Researcher: The target is a lipid/polyisoprenoid-binding YceI-like domain-containing protein from Actinomycetes: MSEDTFPRATPGTYRLDPIHSTVGISAMHKISRFRSGVAEFDATLEVDDSGEMTLNGSARAASIQVKNDEQYTHLQSPEFFDALRHPTVQFRSTSVTLADDETLVVIGDLTARGHTERVELRGRLLYVADDSHATERVGIDLETVIDRRRFGVTWNQRLPGGRYALSNEVTLTAEFELPKAKV

The starting design is a 91-residue minibinder: LSKAEEKEKLFQAKTAKRIMNVGTKNHKKWMKNPKYKKWLEYIYEALKEVKEILKEAKQKLKEAGQKNPELEREIDEALEAMEKFFKLMDQ

Folding the sequences together gives this model.
Amino acid sequence: MSEDTFPRATPGTYRLDPIHSTVGISAMHKISRFRSGVAEFDATLEVDDSGEMTLNGSARAASIQVKNDEQYTHLQSPEFFDALRHPTVQFRSTSVTLADDETLVVIGDLTARGHTERVELRGRLLYVADDSHATERVGIDLETVIDRRRFGVTWNQRLPGGRYALSNEVTLTAEFELPKAKV
Amino acid sequence: LSKAEEKEKLFQAKTAKRIMNVGTKNHKKWMKNPKYKKWLEYIYEALKEVKEILKEAKQKLKEAGQKNPELEREIDEALEAMEKFFKLMDQ
Repeated sequence: MSEDTFPRATPGTYRLDPIHSTVGISAMHKISRFRSGVAEFDATLEVDDSGEMTLNGSARAASIQVKNDEQYTHLQSPEFFDALRHPTVQFRSTSVTLADDETLVVIGDLTARGHTERVELRGRLLYVADDSHATERVGIDLETVIDRRRFGVTWNQRLPGGRYALSNEVTLTAEFELPKAKV
Repeated sequence: LSKAEEKEKLFQAKTAKRIMNVGTKNHKKWMKNPKYKKWLEYIYEALKEVKEILKEAKQKLKEAGQKNPELEREIDEALEAMEKFFKLMDQ
């Protein structure tokens, strides 16, 4: 007999509310952390009748929010996103596991710069039931650390003293609010 | 074109417009610096490939009788911006 736990998402399609959602990227640059948002993205959570979930998402590489045109152009070049040839970063889940404590583990295929690599994202999923003020919805936060070299992004710069300017580790974050779509 | 392909081409056209606008704005300044000039040259070579991809996508829409005014407009605008950028780089 199950005890009272957190309510679970009902079967259906949950579509991103971009106003209340964010996608971020960060990496160590020299002695500080480069952080940027990605302004244009989408996500969809599907919940089937058995309660199994599928998460898909995409983001526009050209929508990365950086401070100056030189940095922007370098990030869009073949040394980084190669965005003219590969305008979208895409994710397709292969496994979505939600624990009783709302811990979420998502495994899936991340495609960037023409490379597809399996990644694992961890975070939380919160479900809010339908009420008189708002339609039912899911809140998801997820984070992963990837090695950018898996996507062919190997640019670096050796600094005086022998250090490299940019970490190979890149942190990706997603904070999504996904109201349930009408049938 | 499938719906997924139409979306991908739309993003590609919008991406090209944004990158070329930045490159065109900074062209005079960046051609004076070998590092930035190299980035513009990378963009130039990639755009030659993208130009053909977008032209092909537009032709496929026409051949299939598919109506997608937004995609057609974005492709046309990207091709126009490419022509301007190529002229700057070729002078």

Where do they meet?

Modeller: The binder's first helix runs from target P87, T88 and R60 past A62 and Y72 to the acidic D69 and E70. Its second helix returns over target H74, P78 and R85, and both touch target L84. Every structure and outcome here is computed rather than measured.

Researcher: Binder V22 rests against target D69 and Y72. What does V22N do?

Modeller: It is predicted to weaken binding. Asparagine only grazes those residues, so a nonpolar side chain probably suits the tyrosine ring better.

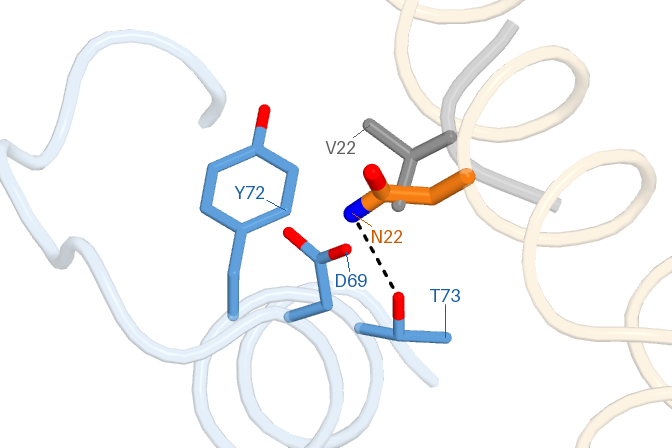
V22N beside target D69, Y72 and T73, with the old side chain gray, the new one orange and target residues blue. Here and below, any dashes link polar atoms that lie close in one sampled model; the text follows the consensus of the predictions, so the two can differ.

Researcher: And W39I, where the second helix meets target E70 and H74?

Modeller: That is predicted to be helpful and becomes the running best. Isoleucine sits against target T73 and H74, while binder I43 gains target S77. The smaller side chain may let the helix settle closer.

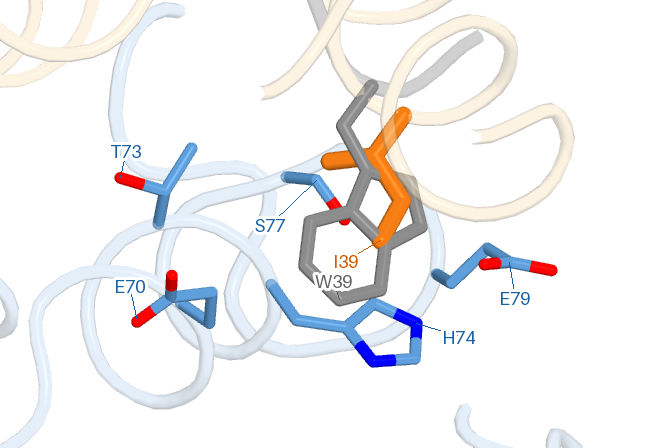
W39I with target E70, T73, H74 and S77.

Researcher: Binder L47 leans on target L84. What about L47G?

Modeller: It is predicted to strengthen binding and is carried forward. Glycine hardly reaches target L84, but binder M20 and I43 now contact it, suggesting that removing the leucine makes room for it between the helices.

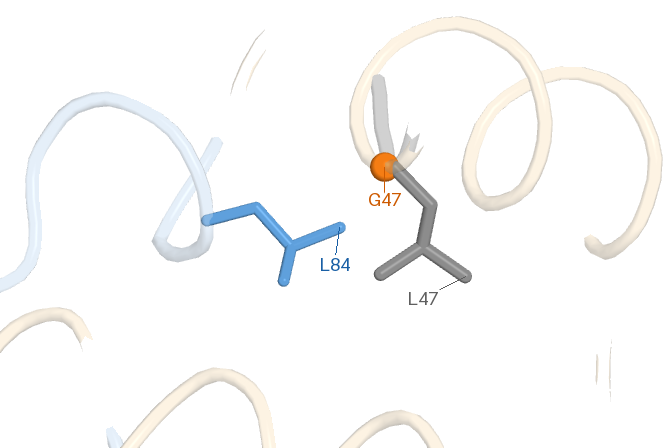
L47G with target L84.

Researcher: Binder F11 touches target R60, binder Q12 meets target P87 and the L84 backbone, and binder Y42 covers target P78 and E79. How does F11Y/Q12A/Y42S fare?

Modeller: It is predicted to be harmless, and like any tie leaves the running best unchanged. Contacts with target R60 and P78 survive, while the hydrogen bond to L84 and the E79 contact seem dispensable.

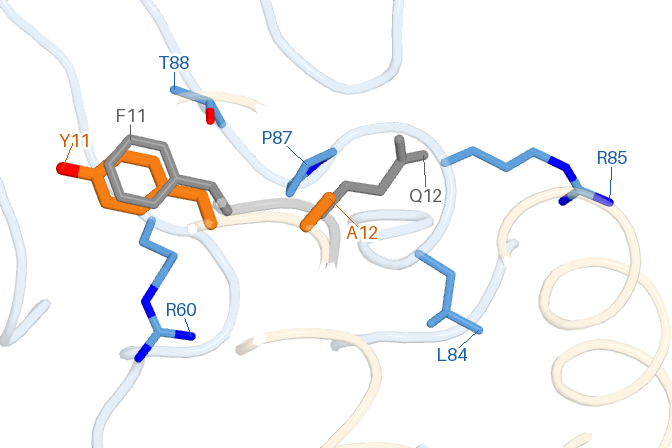
F11Y/Q12A with target R60, L84 and P87.

Researcher: What of I19M/W30N/G47W? Binder I19 touches target Q76 and L84, binder W30 covers target D69, E70 and T73, and binder G47 grazes target L84.

Modeller: This design is predicted to be harmful. Methionine keeps both partners and the new tryptophan only skims target L84. Binder N30 has no stable contact, and binder I43 loses target L84. Lost cover or crowding could be responsible, but no edit is isolated.

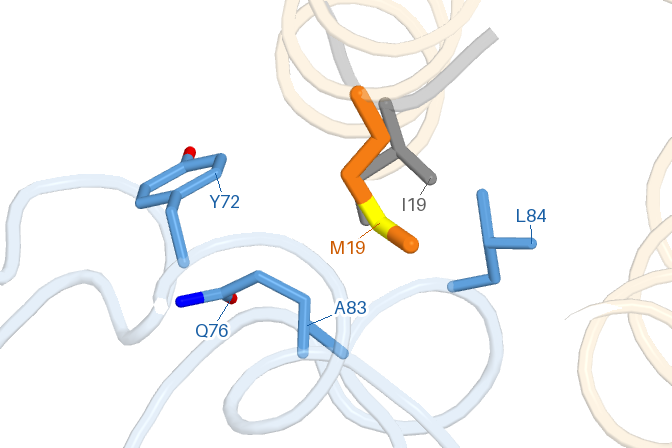
I19M with target Y72, Q76, A83 and L84.

Researcher: And F11Y alone, where the ring lies against target R60?

Modeller: The edit is predicted to be harmless. Tyrosine keeps that contact, and its hydroxyl apparently adds little.

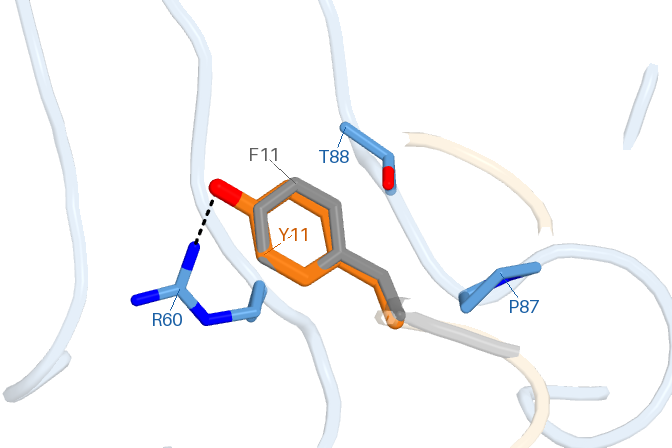
F11Y with target R60, P87 and T88.

Researcher: Binder T15 touches target A62 and A83, binder R18 hydrogen-bonds to target Y72 and the A62 backbone, and binder Y36 meets target E70. What does T15S/R18Q/Y36M do?

Modeller: Together they are predicted to strengthen binding, giving a new running best. Serine and glutamine both hydrogen-bond to target R60. Glutamine also keeps arginine's hydrogen bonds, and methionine still meets target E70. Replacing a positive charge near target R60 with a neutral partner plausibly helps, though the credit belongs to the group.

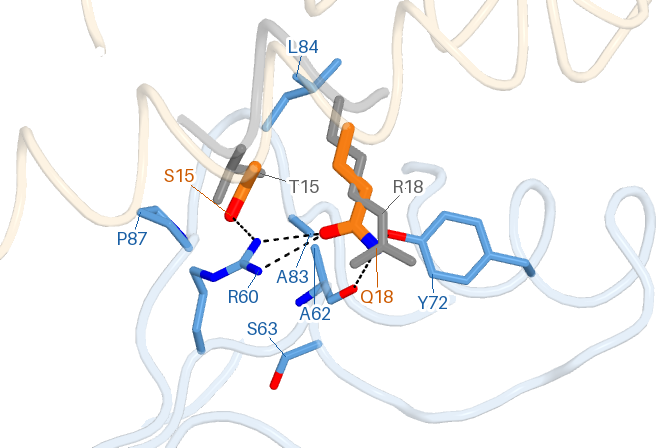
T15S/R18Q with target R60, A62 and Y72.

Researcher: With binder S15 now hydrogen-bonded to target R60, what about S15Q?

Modeller: It is predicted to weaken binding. Glutamine trades that bond for backbone bonds to target A61, A62, A83 and P87, while binder K7 and F11 lose contacts. The longer side chain may nudge the helix out of position.

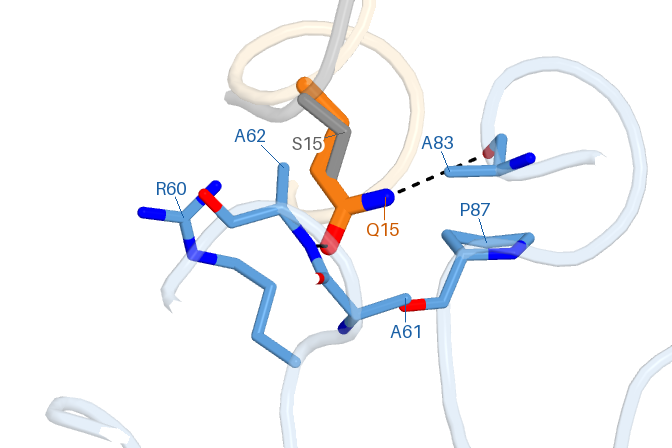
S15Q with target R60, A61, A62, A83 and P87.

Researcher: What does W30F do where tryptophan covers target D69, E70 and T73?

Modeller: It is predicted to be harmless. Phenylalanine covers the same residues, so a smaller ring seems sufficient.

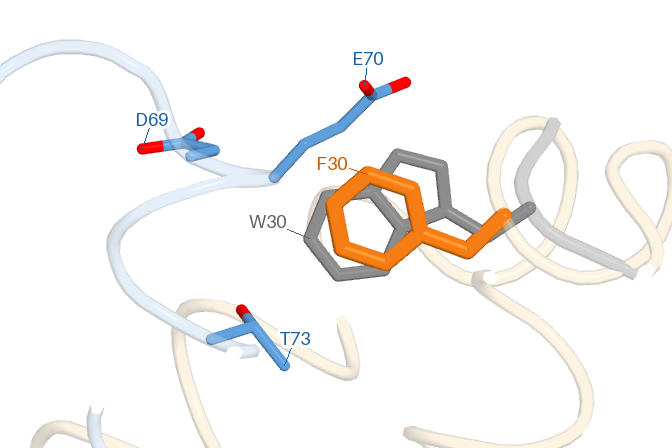
W30F with target D69, E70 and T73.

Researcher: And W30M, on that same patch?

Modeller: Predicted binding is about the same. Methionine loses target D69 but holds E70 and T73, suggesting that nonpolar bulk serves without a ring.

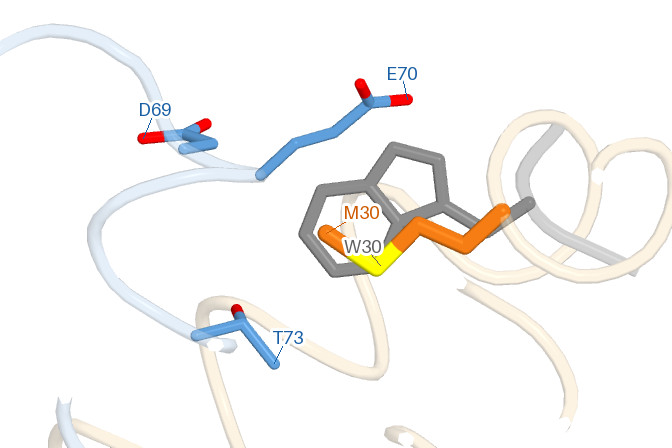
W30M with target D69, E70 and T73.

Researcher: Binder I43 contacts target S77 and L84. How does I43M compare?

Modeller: The swap is predicted to be harmless. Methionine retains target L84, and binder I39 picks up target S77, perhaps compensating.

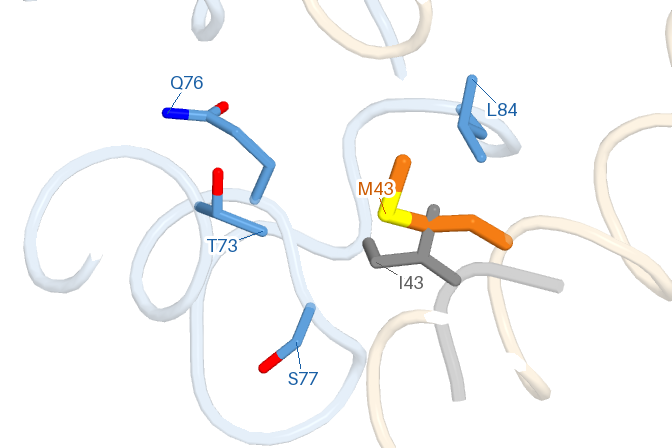
I43M with target S77 and L84.

Researcher: What about S15D, replacing the serine that bonds to target R60?

Modeller: It is predicted to leave binding much as it is. Aspartate forms a salt bridge with target R60 and a hydrogen bond to the A62 backbone. The cost of stripping water from its charge may offset those gains.

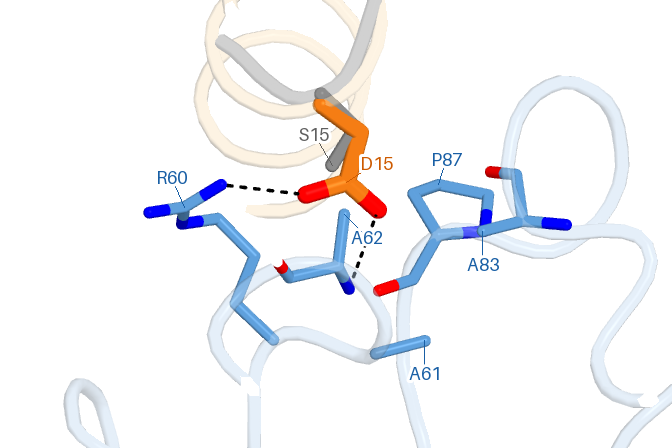
S15D with target R60, A62 and P87.

Researcher: Binder F11 now spans target E40, A59, R60, P87 and T88. What happens with F11N?

Modeller: That is predicted to be harmless. Asparagine keeps target R60 and P87 and hydrogen-bonds to T88, which may make up for the missing ring.

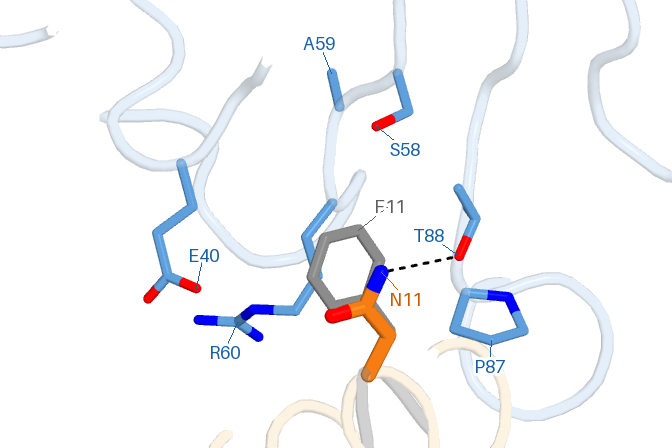
F11N with target E40, R60, P87 and T88.

Researcher: Binder K7 and Q12 hydrogen-bond to target S58 and the L84 backbone respectively, and binder K25 pairs with target D69. And K7R/Q12G/K25M?

Modeller: The combination is predicted to be neutral. Arginine keeps target S58 and adds a salt bridge to D42, while the L84 bond and D69 salt bridge disappear. These changes may cancel, or each may matter little.

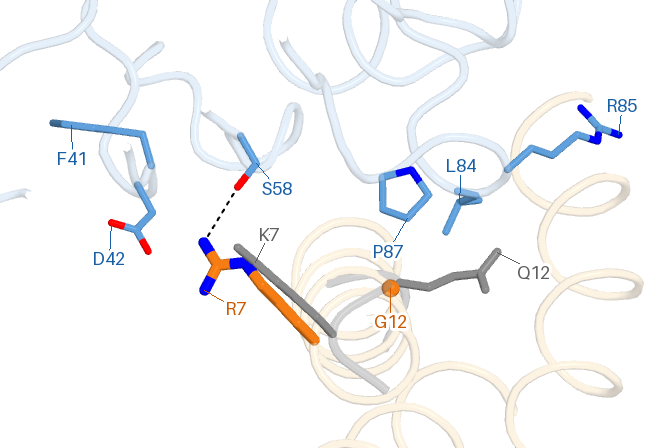
K7R/Q12G with target D42, S58, L84 and P87.

Researcher: Binder Q18 bonds to target R60, Y72 and the A62 backbone. What does Q18S do?

Modeller: It is predicted to be harmless. Serine keeps only the bond to target Y72, so the others appear optional.

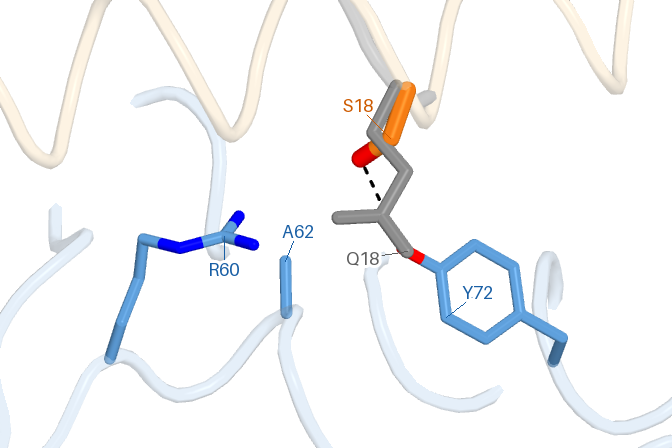
Q18S with target R60, A62 and Y72.

Researcher: How about I19Q, where isoleucine sits among target A62, Q76 and L84?

Modeller: That is predicted to be harmful. Glutamine retains target Q76 and L84 but loses A62. A polar amide probably fits poorly on this largely nonpolar patch.

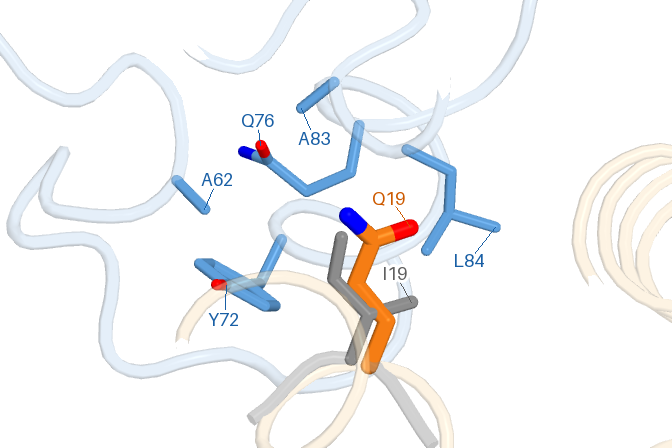
I19Q with target A62, Q76 and L84.

Researcher: K7Q/F11N/Q12R changes the lysine bonded to target S58, the ring on target R60 and the glutamine bonded to target L84. What follows?

Modeller: The design is predicted to be harmless. Binder Q7 has no lasting contact, but binder N11 bonds to target T88, and binder R12 to the backbone of target L84 and R85. This end of the helix seems adaptable.

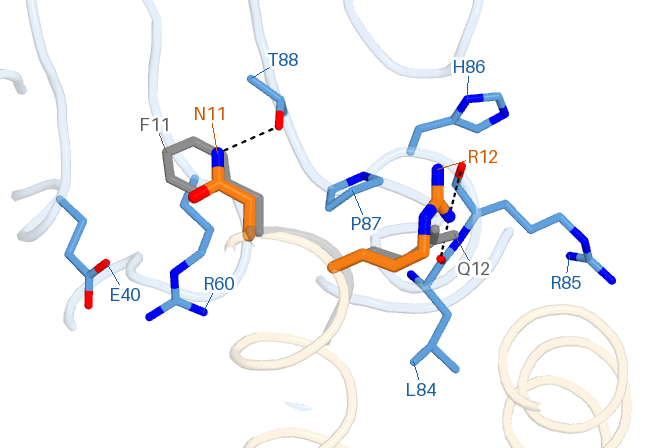
F11N/Q12R with target R60, L84, R85 and T88.

Researcher: Binder E45 only brushes target R85. What about E45I?

Modeller: Predicted binding stays about level. Isoleucine also just brushes target R85, so the position is probably peripheral.

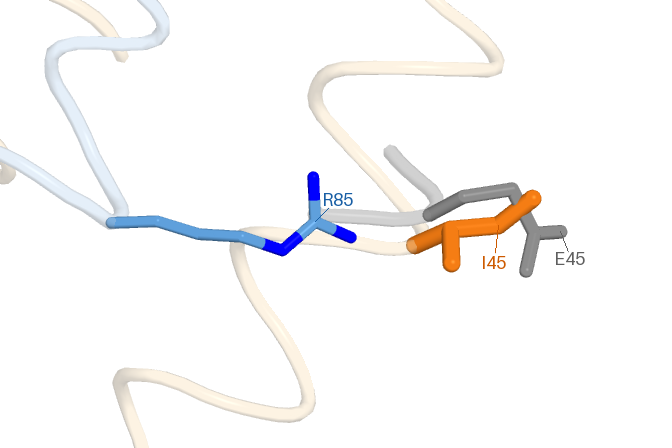
E45I with target R85.

Researcher: Which design is best overall?

Modeller: The one carrying T15S/R18Q/Y36M/W39I/L47G, which is predicted to bind far better than the start, with a confidently modelled interface: LSKAEEKEKLFQAKSAKQIMNVGTKNHKKWMKNPKMKKILEYIYEAGKEVKEILKEAKQKLKEAGQKNPELEREIDEALEAMEKFFKLMDQ

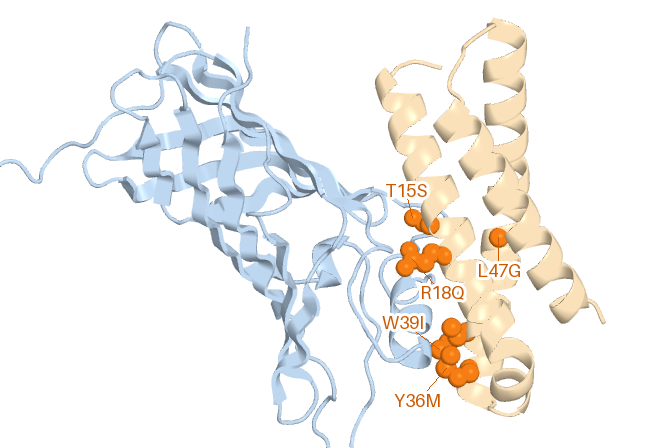
The final complex, with the target pale blue, the binder pale orange and side chains that differ from the start as orange spheres.

Researcher: What does this target want from a binder?

Modeller: The predictions favor a nonpolar core, with binder I19, M20, I43, A46 and V50 around target L84, and binder V22 against target Y72. On the second helix, they prefer glycine to leucine at 47 and isoleucine to tryptophan at 39.

Near target R60 and Y72, they favor a short polar residue at binder position 15, serine or aspartate, and a neutral hydrogen-bonding one at 18, glutamine or serine. Over target E70 and T73, binder position 30 accepts tryptophan, phenylalanine or methionine. Binder positions 7, 11, 12 and 45 tolerate change.

They disfavor polar amides at binder positions 19 and 22, and glutamine at 15 despite its extra hydrogen bonds.